# Changes to a nanobody against a DUF6968 family protein

Target, a DUF6968 family protein from Pseudomonadota: MPSQIFAAERIWFAVAPDGTEHEVVVAIGPPTKAERGEWRSVASVGCLETATHSIAGIDSWQAIELAMRFSARRIGHFAEIGWRFYWERGGELATAQDLACVS

Starting nanobody, numbered sequentially along the chain: QVQLVESGGGSVQPGESLRLSCQASGRISDFHSVAWYRQAPGKQRELVARIFSDGFLEYGDSAWGRFTISRDNTRNTVYLQMTSLNVEDTAVYYCNGQLLVPPYSGRLEDYWGRGTQVTVSS

This is the structural model for those sequences.
């Protein structure tokens, strides 16, 4: 896995559809200006998928905003197929709304 | 049964445009995401662009400002519109589709087409 410096993260307890338990780190990387003039922030959903996503925006603010929205949408996708997320083992349910407004 | 078929590749000169198409044997809208990747000789395969089922877009470093990915569910096709092509864009372009597989604990499965050659030469 590539080494990442995070600008923001959330650590959740997750239960897969088959009942297996996971620690999921949802993370946003610091925005950096890329060669073509766009800004990019890396979004990661931890063990849910090995790939990270480089989210482009027209400035650093938008790159972070879009990376957070991407992360929320991605969590929602996994929730639709049966993943459950919690703030901690035995704790309250966590959802995509806890990462960003995605309406 | 999942099959992805690319088309639209060919030879062009620098500065020209080209549109690639990817069609699925099933419904293209059933994929959680569809993407274009490319691999030039001696280089690793890299993401060019991805479109997710909810319309979110991800563009790789090489595509920003020049390439556009789009989906037409009526034609069951995902397109890659490439403009301002240069010799460094010469590669085999692959269509990738990702499905979330609910019966198997929600893991992602990747499906790949056979690729279409794009050659940019002066």
């Amino acid at each position: 896995m590539p080494s990442q410096i995070f600008a923001a993260e959330r650590i959740w307890f997750a239960v897969a559809p088959d009942g297996t338990e996971h620690e999921v780190v949802v993370a946003i990387g610091p925005p950096t200006k890329a060669e073509r003039g766009e800004w990019r922030s890396v979004a990661s959903v931890g063990c849910l998928e090995t790939a990270t996503h480089s989210i482009a925006g027209i400035d650093s603010w938008q790159a972070i905003e879009l990376a957070m929205r991407f992360s929320a949408r991605r969590i929602g996708h996994f929730a639709e197929i049966g993943w459950r997320f919690y703030w901690e083992r035995g704790g309250e349910l966590a959802t995509a709304q806890d990462l960003a407004c995605v309406s | 049964q999942v099959q992805l078929v690319e088309s639209g590749g060919g030879s062009v000169q620098p500065g020209e445009s080209l549109r690639l198409s990817c069609q699925a044997s099933g419904r293209i809208s059933d994929f959680h995401s569809v993407a274009w990747y490319r691999q030039a000789p001696g280089k690793q395969r890299e993401l060019v662009a991805r479109i997710f089922s909810d319309g979110f877009l991800e563009y790789g470093d090489s595509a920003w400002g020049r390439f556009t990915i789009s989906r037409d569910n009526t034609r069951n096709t995902v397109y890659l519109q490439m403009t301002s092509l240069n010799v460094e864009d010469t590669a085999v372009y692959y269509c990738n589709g990702q499905l979330l597989v609910p019966p198997y604990s929600g893991r992602l499965e990747d499906y790949w087409g056979r690729g279409t050659q794009v050659t940019v030469s002066s």

All structures and binding effects described here are computed predictions rather than measurements.

1. What does E58L, in the binder's CDR2, do to the starting design? The mutant is predicted to bind far worse. E58 lies against target H53 and hydrogen-bonds to it, a bond that leucine's side chain cannot make. That loss is a plausible cause, though the mutant cannot be placed reliably on the target.

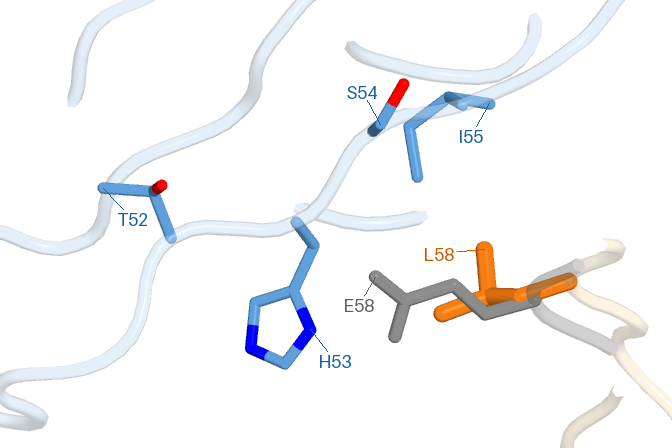
E58L beside target T52, H53, S54 and I55, with the old side chain gray, the new one orange and target residues blue. In every panel, a dashed line is a polar contact in that particular model; a bond that most other predictions lack is treated as absent in the text.

2. How does D54G/E58K compare with the starting design? It is predicted to bind far worse. Glycine removes the carboxylate that pairs with target R73, while lysine reverses the charge facing target H53. Either change could be responsible, and the new contacts are uncertain.

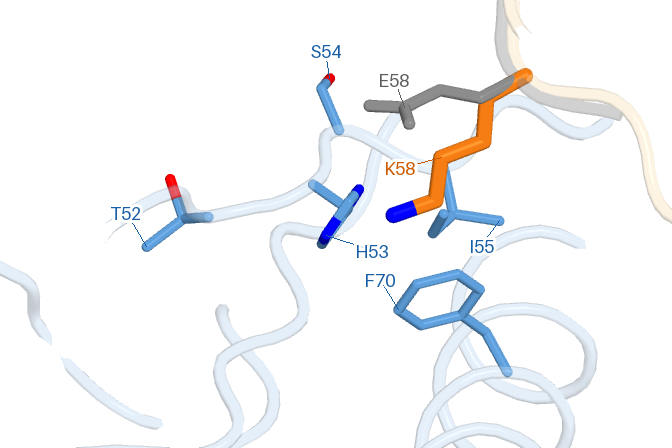
E58K overlaid on the earlier pose, near target H53, I55 and F70.

3. What follows from F52I in CDR2? Predicted binding is worse, so the starting design remains the running best. F52 rests against target F70 and R74. Isoleucine is also hydrophobic, but its branch next to the backbone may fit this surface poorly; there is no dependable pose to check.

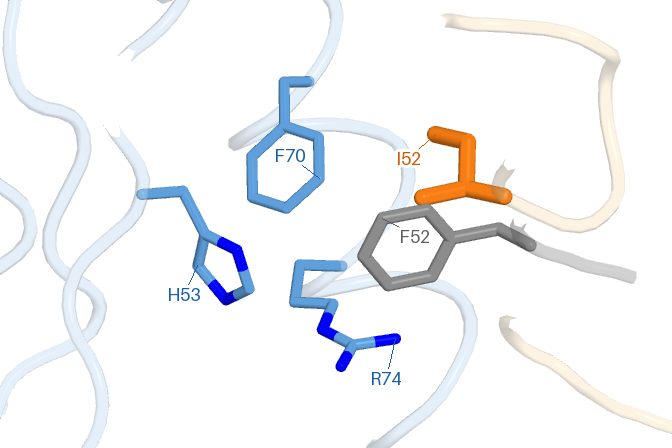
F52I with target H53, F70 and R74.

4. How does F56M, also in CDR2, fare? This mutant is predicted to bind better and becomes the running best. Both side chains touch target F70 and R73, but methionine trades target I55 for H77, perhaps because a flexible chain follows the helix more easily. Binder D54 also gains packing against target H77, and binder D61 against target R40, while binder L108 shifts from target E49 to I81.

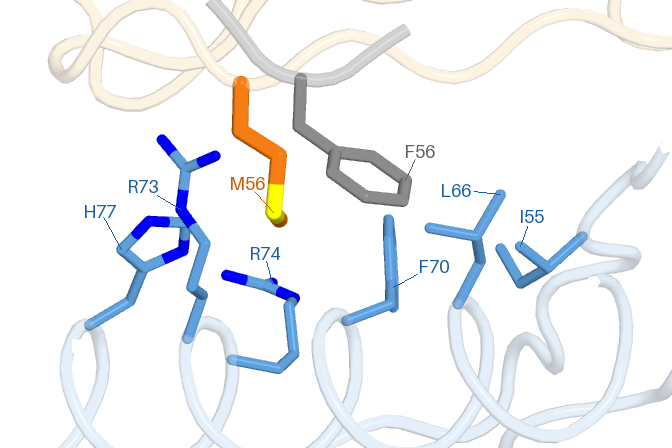
F56M among target I55, F70, R73 and H77.

5. With M56 in place, what does D54P/Y59I do? It is predicted to bind far worse. D54 has a salt bridge to target R73 and a hydrogen bond to target H77, while the backbone of Y59 bonds to target R40. Proline removes the carboxylate and may distort the loop, but the mutant's pose is uncertain and the changes cannot be separated.

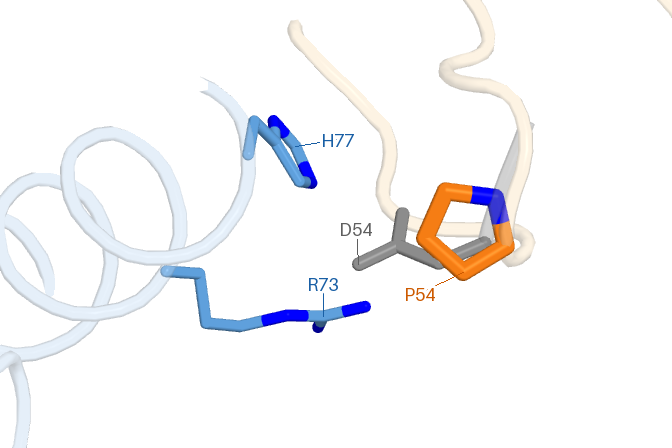
D54P overlaid on the earlier pose, with target R73 and H77.

6. What happens with M56V? Binding is predicted to be far worse. Valine still touches target F70 and R73 but loses H77, suggesting that it is too short to cover the patch. In CDR3, binder G106 also loses its backbone hydrogen bond to target W83.

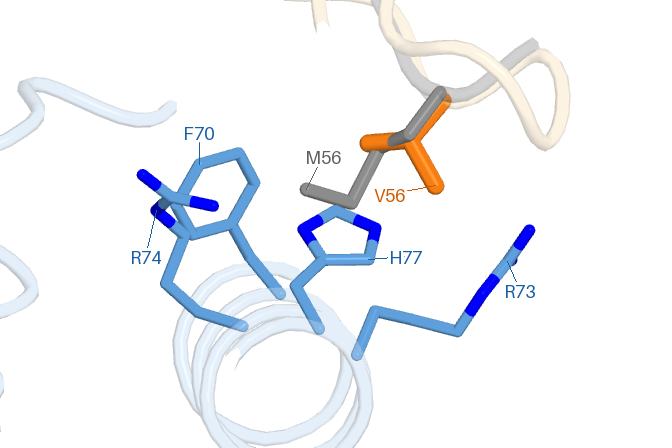
M56V against target F70, R73, R74 and H77.

7. How does the running best respond to F52P? The mutant is predicted to bind far worse. F52 by now contacts target F70, R74 and H77. Proline probably cannot fill that space and may strain the backbone, though no reliable pose emerges.

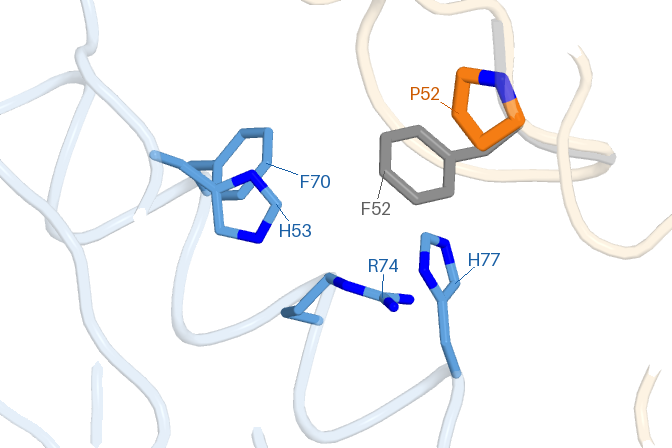
F52P overlaid on the earlier pose, near target F70, R74 and H77.

8. What is the effect of Y104Q/G106K in CDR3? The pair is predicted to bind worse. Y104 only grazes target P17, and glutamine finds no lasting partner. K106 gains a salt bridge to target D18, but the backbone bond to target W83 disappears, as does the contact of binder M56 with target H77. The new charge pair apparently does not repay these losses.

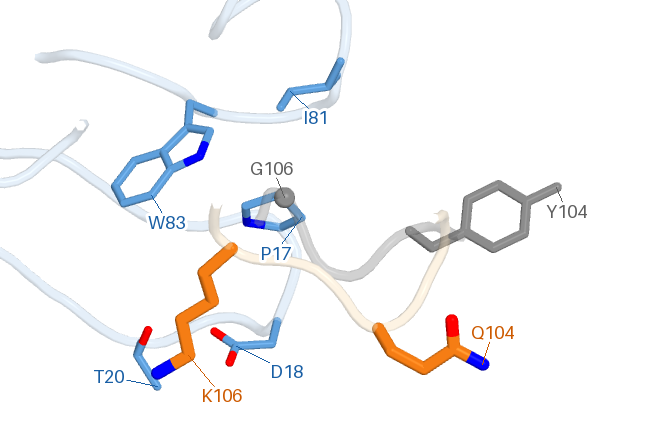
G106K and Y104Q with target P17, D18, I81 and W83.

9. Where does F52H/Y59E stand against the running best? It is predicted to bind far worse. Histidine brings a more polar ring to the position facing target F70, R74 and H77, and glutamate adds charge where the binder's backbone meets target R40. Weaker hydrophobic packing is one possible cause, but the mutant's contacts are unresolved.

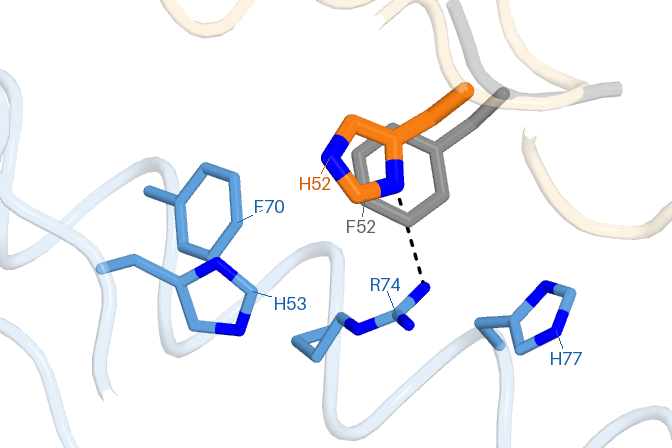
F52H beside target H53, F70, R74 and H77.

10. What comes of Y59D/Y104R? It is predicted to bind better, and both changes join M56 in the running best. Position 59 goes from a backbone bond with target R40 to slight contact with target R40 and S54, while position 104 still just brushes target P17. Binder D61 no longer sits close to the like-charged target E38, which may help, but the contacts do not clearly explain the gain.

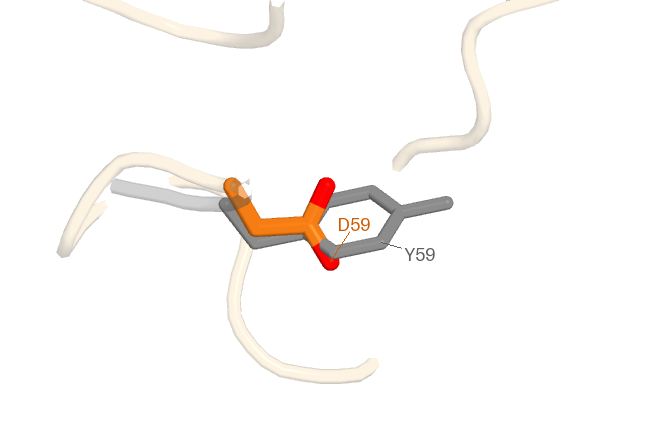
Y59D, with no target residue close enough to be drawn.

11. How does E58I/G106Y turn out? Predicted binding is far worse. Isoleucine cannot keep the hydrogen bond from E58 to target H53, and tyrosine may disturb the backbone shape that lets G106 bond to target W83. Without a trustworthy pose, both reasons remain inferences.

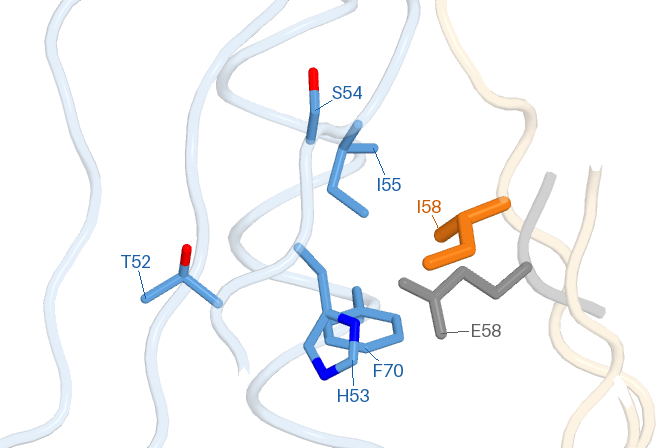
E58I near target H53, S54, I55 and F70.

12. What happens when F52L/L100A shrinks a side chain in each of CDR2 and CDR3? The mutant is predicted to bind far better and becomes the running best. L52 keeps target F70, R74 and H77, and A100 keeps target I81. Around them, binder H32 switches its hydrogen bond from target R74 to E80, binder S53 bonds to target H77, and binder D54 leaves H77 to lie against target R73. Smaller side chains may let the loops settle more closely, though neither change can be credited alone.

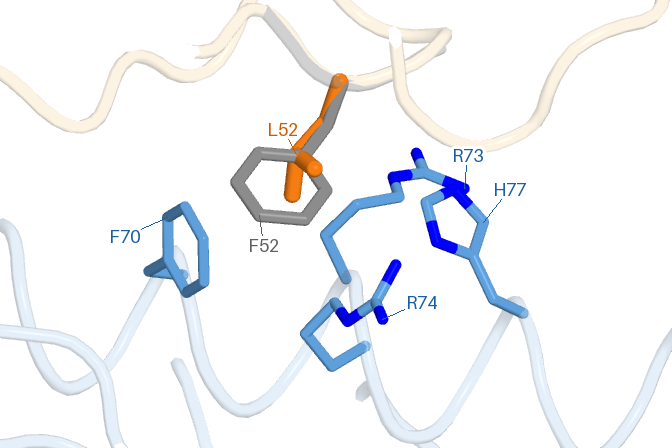
F52L with target F70, R73, R74 and H77, the old binder overlaid on the new pose.

13. What does H32Y/G106D do to this design? It is predicted to bind far worse. H32, in CDR1, touches target H77 and bonds to target E80, while the backbone of G106 bonds to target I81 and W83. Larger side chains could upset either arrangement, but where the mutant sits is unclear.

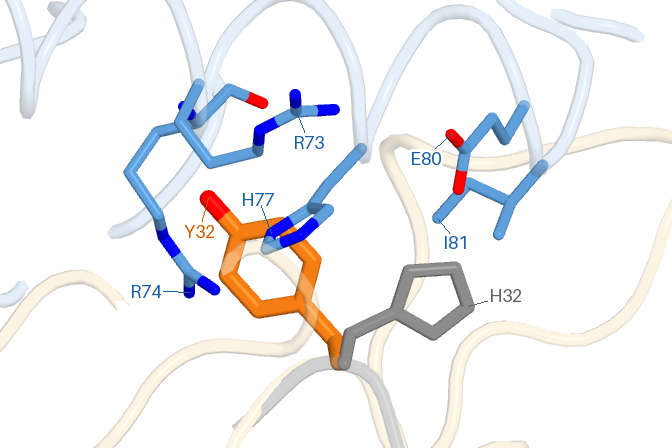
H32Y overlaid on the earlier pose, near target H77, E80 and I81.

14. How does S33R/L57F, spanning CDR1 and CDR2, compare? This mutant is predicted to bind far worse. Position 33 still only skims target R74, and position 57 moves its light contact from target I55 and F70 to R73. However, neighbouring binder E58 loses its bond to target H53 and its packing against target H53 and F70, so the added bulk may act indirectly.

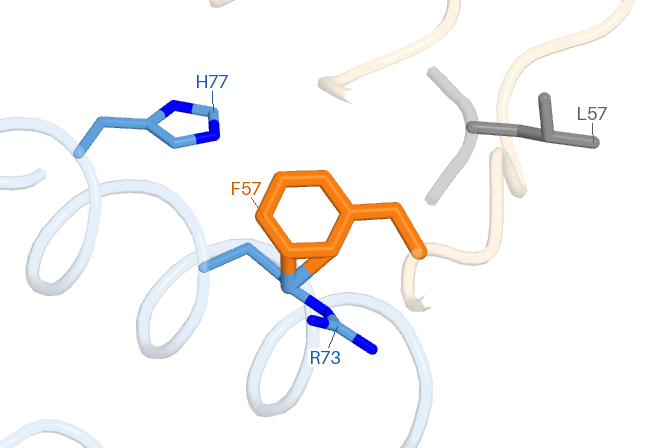
L57F with target R73 and H77, the old binder overlaid on the new pose.

15. What results from L52N/A100V? Binding is predicted to be far worse. Asparagine puts a polar amide where leucine meets target F70, R74 and H77, and valine adds bulk where alanine meets target I81. Lost hydrophobic contact or crowding could explain it, though no pose is secure.

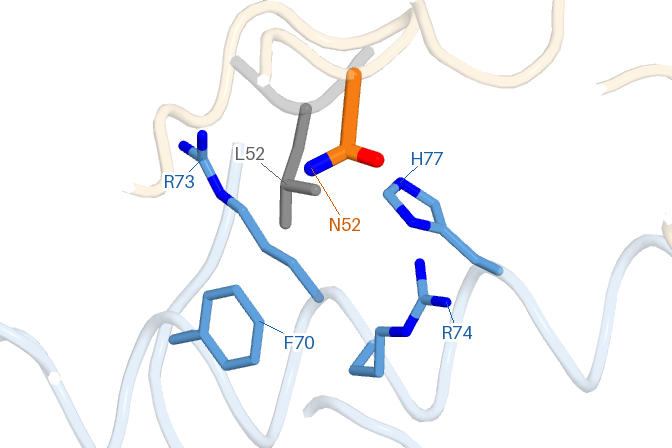
L52N among target F70, R73, R74 and H77.

16. How does M56Y/E58A fare? It is predicted to bind far worse. Y56 keeps target F70 and R73, loses R69 and bonds to the backbone of target L66. A58 retains only target F70, giving up hydrogen bonds to target H53 and S54 and packing against H53 and I55. A new backbone bond between binder D59 and target S54 seems insufficient to compensate.

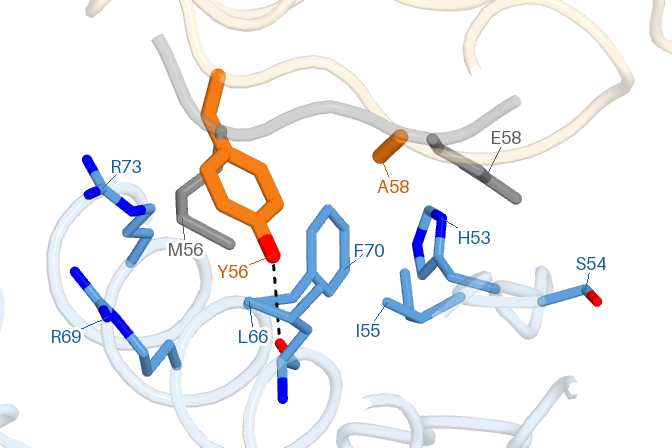
M56Y and E58A with target H53, S54, L66, R69, F70 and R73.

The best design overall carries F52L/F56M/Y59D/L100A/Y104R and is predicted to bind far better than the start: QVQLVESGGGSVQPGESLRLSCQASGRISDFHSVAWYRQAPGKQRELVARILSDGMLEDGDSAWGRFTISRDNTRNTVYLQMTSLNVEDTAVYYCNGQLAVPPRSGRLEDYWGRGTQVTVSS

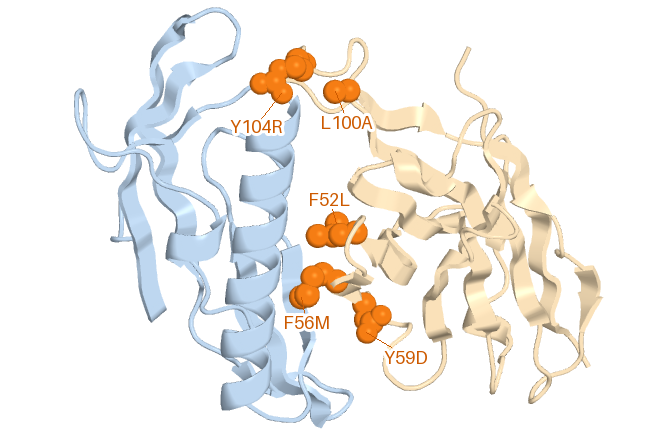
The final complex, with the target pale blue, the binder pale orange and side chains that differ from the start as orange spheres.

For this target, the predictions favor a CDR2 that covers the helix face at target F70, R73, R74 and H77 with medium-sized hydrophobic side chains, binder L52 and M56. Beside them, they favor the acidic binder D54 facing target R73 and binder E58 facing target H53. Every mutant replacing E58 is predicted to bind far worse.

Farther along the helix, the favored design places binder H32 at target E80, a small A100 against target I81, and G106 where its backbone can bond to target I81 and W83. Support for these choices, as for L52 and D54, comes from paired changes. Binder D61 and W64 contact the region around target R36 and R40, but are untested.

The predictions argue against isoleucine, proline or polar residues at binder position 52, valine at 56, and changes that pull E58 away from target H53.